The binder covered a mostly helical face of the quinol monooxygenase YgiN from Acidaminobacter, along with a neighbouring loop and strand. This surface mixed aromatic and aliphatic side chains with charged ones. The binder was a helical miniprotein of 94 residues. All structures and binding effects here, however plausible, were computed and never measured.

Target sequence: MIKVVSKNQVPTENIEAFKALAAKMVEETVKEDGCIDYALFEDESNPNVLVFVETWESKAHLEAHFQAPHFKLYVPQMGELRTDKELSILKTV

Starting binder: SPSAYLRAFEPVARELRRRAEALYRLLQSGRVSKREAWERADAILDELFREAERHIEVVRSSGLSERERERLIEQIGDVKFRVTIYIQKRLIAV

Each round was built on the best design so far, the incumbent, and compared with it.

## Round 1

R35G/E39I/D42Y raised predicted affinity and became the incumbent. In the binder's second helix, Asp42 had formed a salt bridge with target Lys72. Tyr42 still lay against that lysine, and also reached Gln67 and hydrogen-bonded to the backbone of Phe66. Neither Gly35 nor Ile39 held a steady contact, so the tyrosine looked the likeliest contributor, although it was not tested alone.

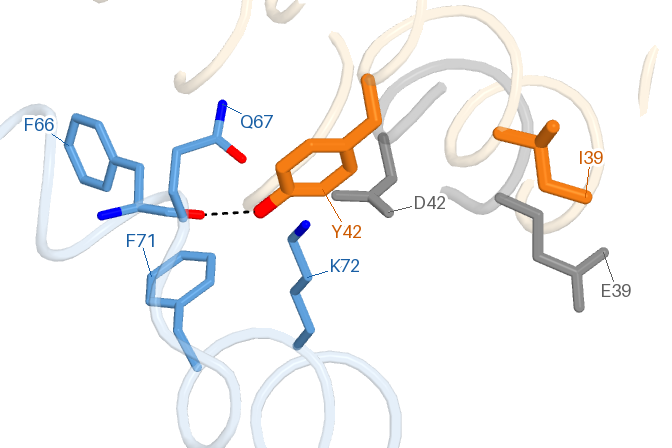
D42Y and E39I near target Phe66, Gln67, Phe71 and Lys72, with old side chains gray, new ones orange and target residues blue. Throughout, dashed lines are the polar contacts of just the one model drawn; some don't hold up in repeat predictions, and the text doesn't count them.

## Round 2

With L45H/F49L/D78A, the design was less likely to bind, by the model. Binder His45 gained contacts with target Phe66 and Gln67, but Leu49 lost the phenylalanine's contact with Glu63, and Ala78 could not keep the aspartate's salt bridge to Lys59. The losses may have outweighed the gains.

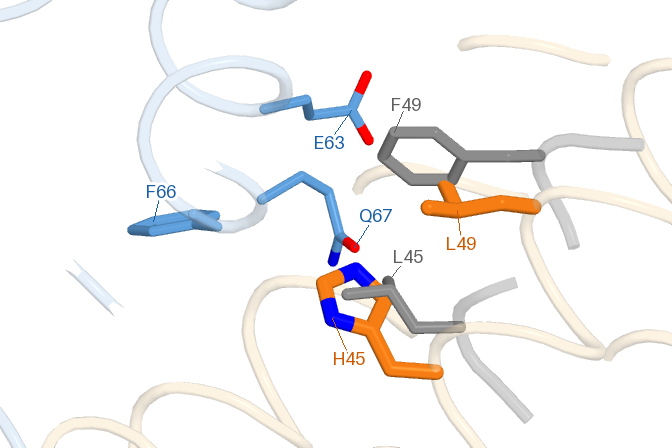
F49L and L45H beside target Glu63, Phe66 and Gln67.

## Round 3

Y42M/T84K/K89Q was predicted to be severely damaging. The model could not place this variant reliably, so its contacts were unknown. The swaps removed binder Tyr42, the hydrogen bond from Thr84 to target Glu63, and the Lys89 side chain that had rested on target Leu87. Any of these could have mattered.

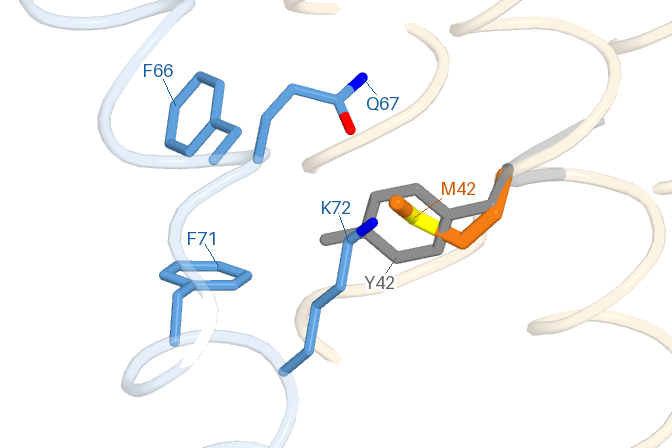
Y42M laid onto the earlier pose, near target Phe66, Gln67, Phe71 and Lys72.

## Round 4

Predicted affinity was much lower after W38I/D46N/D78Y. Binder Trp38 had spread across target Phe71, Lys72, Val75 and Pro76, whereas isoleucine reached only the proline. Tyr78 merely grazed target Lys59, without a salt bridge. Since Asn46 preserved the hydrogen bond to target Gln67, the other swaps were the stronger suspects.

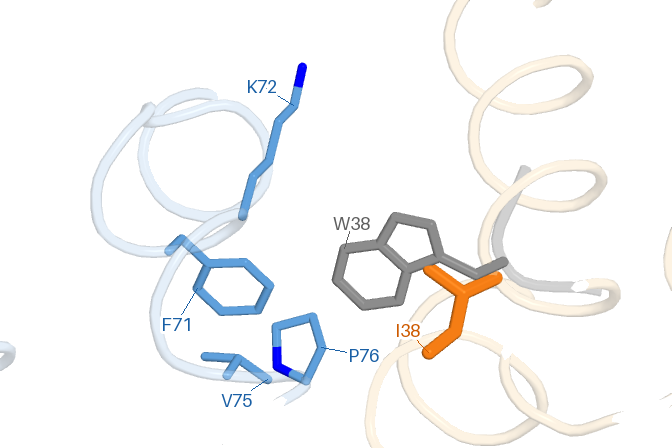
W38I against target Phe71, Lys72, Val75 and Pro76.

## Round 5

Q88A was predicted to be advantageous and was carried forward. In the binder's third helix, alanine touched target Phe66 just as glutamine had, while neighbouring Lys89 gained contact with target Ile89. Binder Trp38 and Ala93 gave up some packing. A small, helix-friendly side chain may have seated better against the aromatic ring than a flexible polar amide.

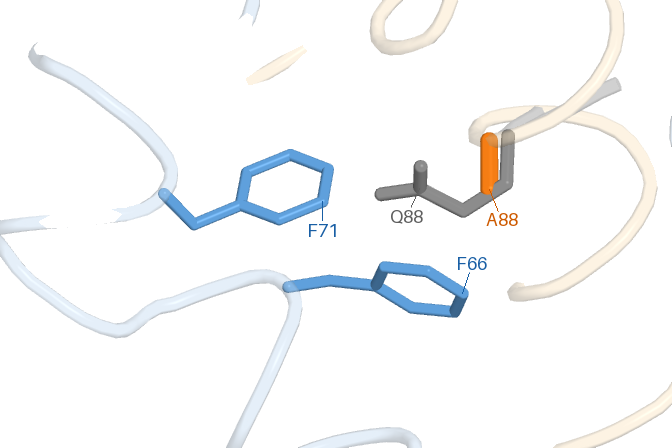
Q88A near target Phe66 and Phe71.

## Round 6

R90N left predicted affinity essentially unchanged, and the incumbent stayed. Neither side chain at this third-helix position engaged the target steadily, which probably explained why losing the charge mattered so little.

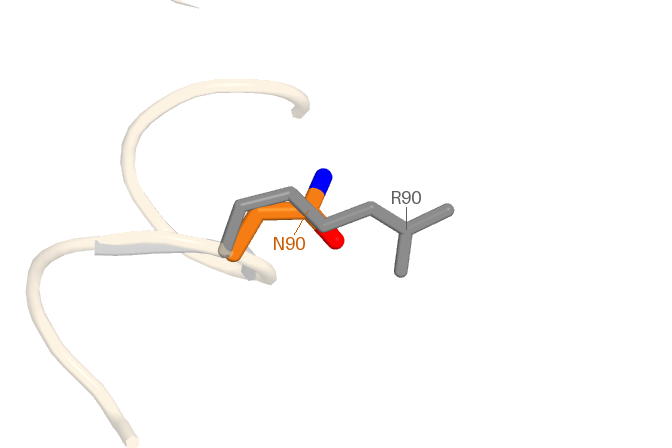
R90N, with no target residue close enough to draw.

## Round 7

Q28E/W38A/Y42S made binding far less likely, by the model. Binder position 28, in the first helix, stayed clear of the interface. Ala38 kept target Pro76 but lost Lys72, while Ser42 hardly reached that lysine and lost the hydrogen bond to Phe66. New polar contacts, including a salt bridge from binder Asp46 to target Lys72, apparently could not replace the aromatic rings.

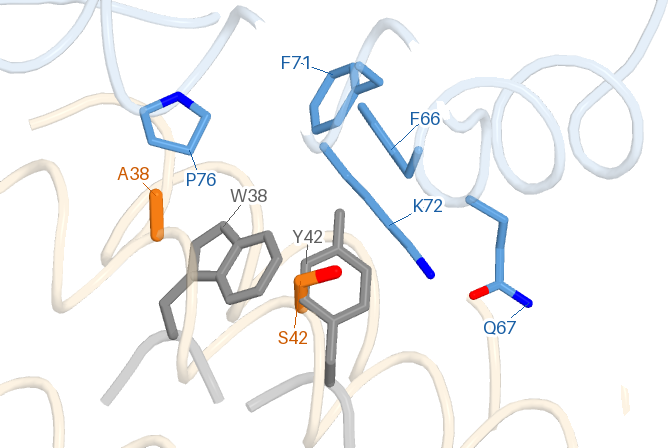
Y42S and W38A facing target Phe66, Gln67, Phe71, Lys72 and Pro76.

## Round 8

For L45H/K80S/A88Y, predicted affinity dropped sharply. Binder Tyr88 stretched across target Phe66, Phe71, Leu87 and Ile89, and His45 hydrogen-bonded to Gln67. However, Ser80 gave up the lysine's salt bridge and packing with target Glu63. That loss, or crowding by the bulky tyrosine, could have been responsible. Touching more of the target did not guarantee a better prediction.

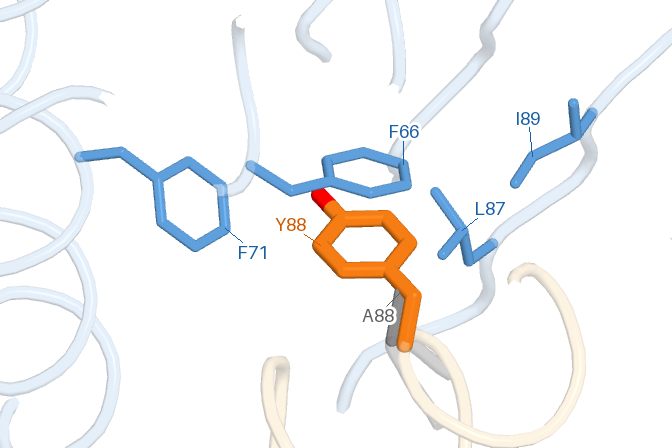
A88Y among target Phe66, Phe71, Leu87 and Ile89.

## Round 9

Y42S/I92L/V94P was predicted to be damaging. Binder Leu92 still met target Phe71, and the terminal Pro94 kept the backbone hydrogen bond to Arg82 while adding contact with Val75. Ser42, though, had no lasting contact, making the missing tyrosine the likeliest cause. The decline was milder than in round 7, hinting that Trp38 had mattered there too, although the accompanying swaps differed.

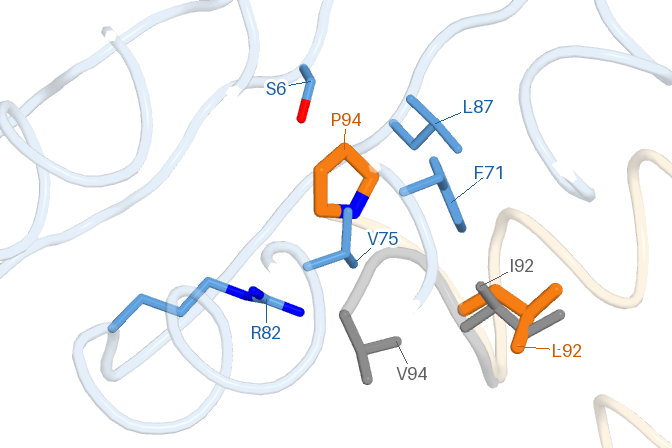
V94P and I92L, with the old binder laid onto the new pose, near target Ser6, Phe71, Val75, Arg82 and Leu87.

## Round 10

The model rated L91F as tolerated, with no clear gain, so it was not kept. Like leucine, the larger ring at this third-helix position found no steady partner on the target.

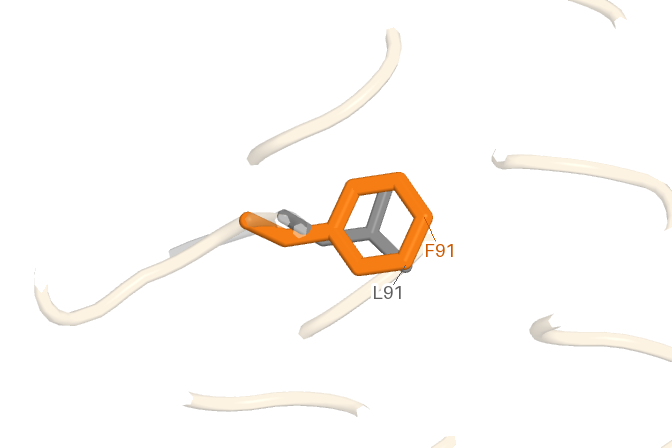
L91F, with no target residue within drawing range.

## Round 11

V94S was about as likely to bind as the incumbent, by the model, and was not adopted. The binder's last residue held target Arg82 through a backbone hydrogen bond, which serine could make as readily as valine.

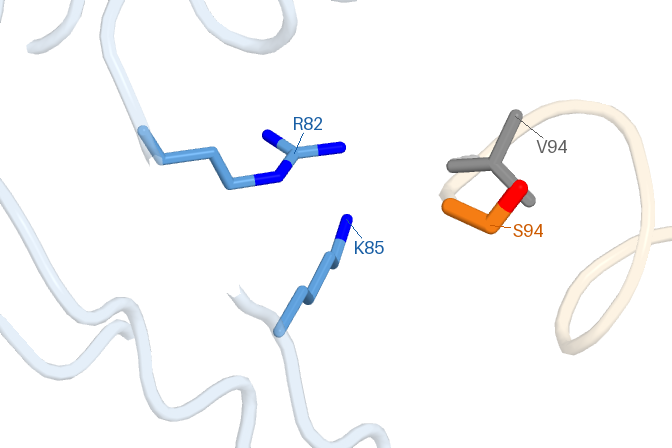
V94S beside target Arg82 and Lys85.

## Round 12

A steep fall in predicted affinity followed K34R/W38Q/Y42D. Binder Arg34 hydrogen-bonded to the backbone of target Gly79 and Arg82, but Gln38 retained only Pro76, and Asp42 scarcely met Lys72 despite its opposite charge. As in round 7, added polar contacts seemed a poor exchange for rings lying along the lysine's hydrocarbon stem.

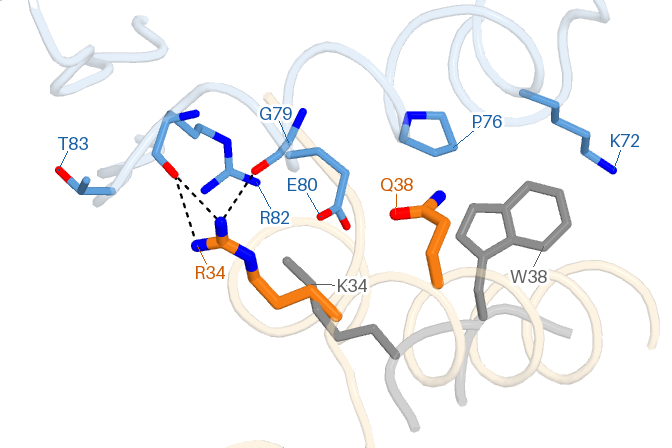
K34R and W38Q near target Lys72, Pro76, Gly79, Glu80, Arg82 and Thr83.

## Round 13

W38F/F81L/V94Y was predicted to be very damaging. Binder Phe38 preserved contact with target Lys72 and Pro76. In the third helix, however, Leu81 lost the phenylalanine's reach to target Leu62 and Ile89, and nearby Thr84 let go of Glu63. Tyr94 also lost the backbone bond to target Arg82, though Ala93 picked one up. Poorer packing around position 81 was a plausible cause, but was not isolated.

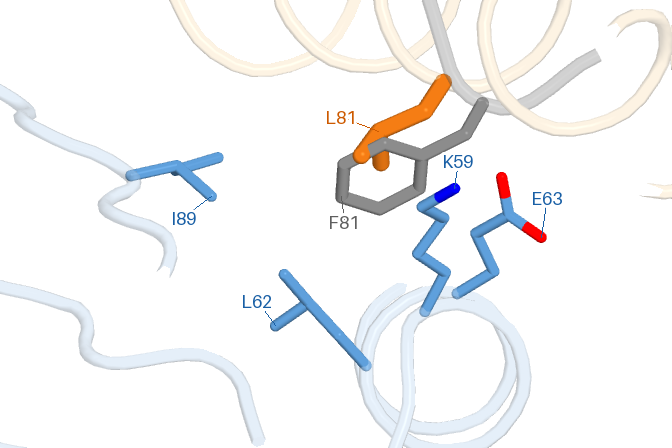
F81L facing target Lys59, Leu62, Glu63 and Ile89.

## Round 14

F49M was predicted to be tolerated but did not displace the incumbent. In the binder's second helix, methionine kept contact with target Glu63 and lost Gln67. Leucine had done the reverse in round 2, so Glu63 may have been the more useful partner, though that round included other swaps.

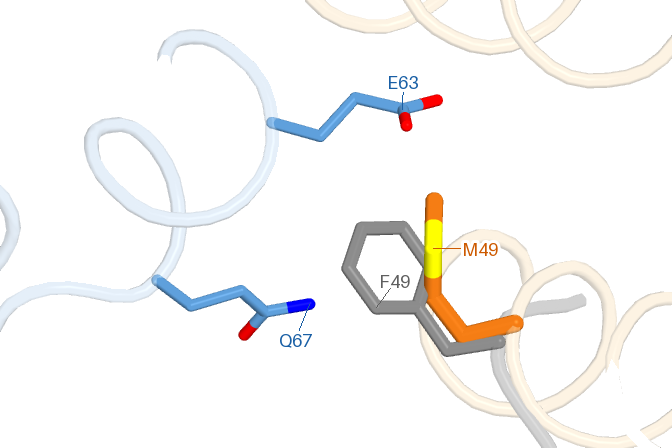
F49M beside target Glu63 and Gln67.

## Round 15

On its own, F81T lowered predicted affinity. Binder Thr81 hydrogen-bonded to target Glu63 and still touched Lys59, but no longer reached Leu62 or Ile89. The salt bridge from binder Asp78 to target Lys59 also disappeared. Although binder Ile85 gained packing on target Leu62 and Phe66, the site appeared to need a large hydrophobic side chain more than another hydrogen bond.

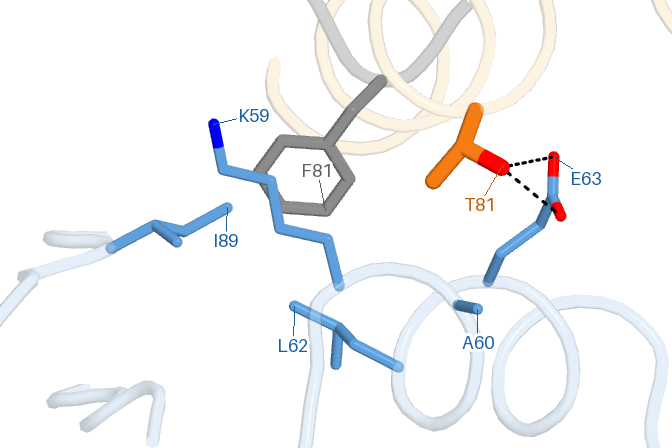
F81T near target Lys59, Ala60, Leu62, Glu63 and Ile89.

## Round 16

L45R/K80M/F81H was much less likely to bind, by the model, and yielded no trustworthy complex. Binder Met80 lacked the charge to pair with target Glu63, His81 was more polar than the phenylalanine it replaced, and Arg45 added charge near target Gln67. Without reliable contacts, the cause remained open.

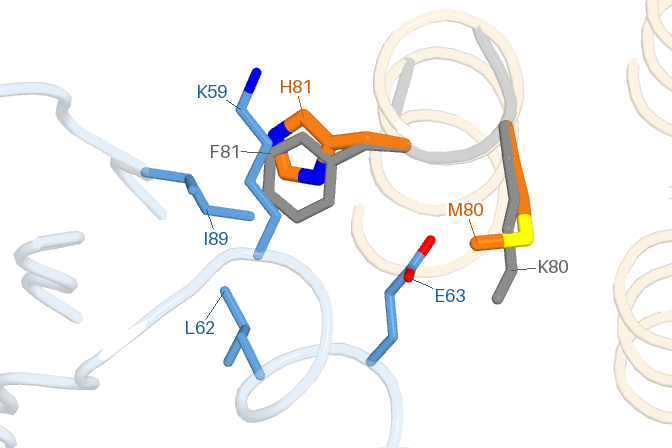
F81H and K80M laid onto the earlier pose, near target Lys59, Leu62, Glu63 and Ile89.

## The resulting design

The best design came from round 5 and carried R35G/E39I/D42Y/Q88A. Its predicted affinity was much higher than that of the starting binder, and its interface was modelled with confidence.

Final binder: SPSAYLRAFEPVARELRRRAEALYRLLQSGRVSKGEAWIRAYAILDELFREAERHIEVVRSSGLSERERERLIEQIGDVKFRVTIYIAKRLIAV

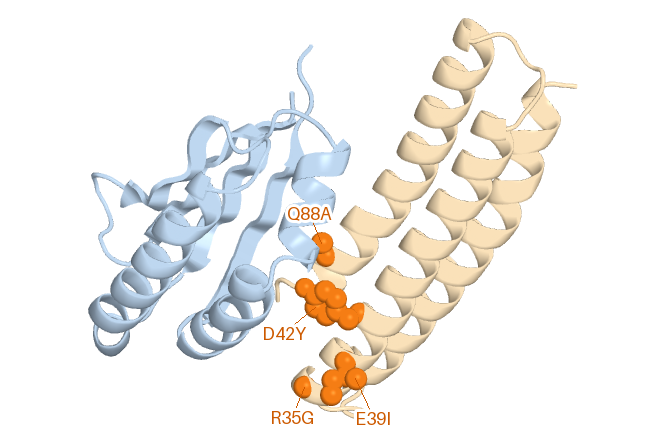
The final complex, with the target pale blue, the binder pale orange and side chains that differ from the start as orange spheres.

The predictions favored large aromatics at three binder positions: Trp38 over target Lys72 and Pro76, Tyr42 along Lys72 with a hydrogen bond to the Phe66 backbone, and Phe81 reaching Leu62 and Ile89. Only Phe81 was tested by a single swap. Opposite target Phe66, binder position 88 did better as a small alanine than as glutamine.

The favored design also paired binder Asp78 with target Lys59, and binder Lys80 and Thr84 with target Glu63. Every variant that replaced one of these fared worse, always alongside other swaps. Binder Ile85, Lys89 and Ile92 supplied further packing on target Ile89, Leu87 and Phe71. There was more freedom at binder position 49, which accepted methionine, at 94, which accepted serine, and at the noncontacting 90 and 91.

The predictions argued against shrinking the aromatic anchors, trading them for polar groups or breaking the salt bridges, even when new contacts appeared in return.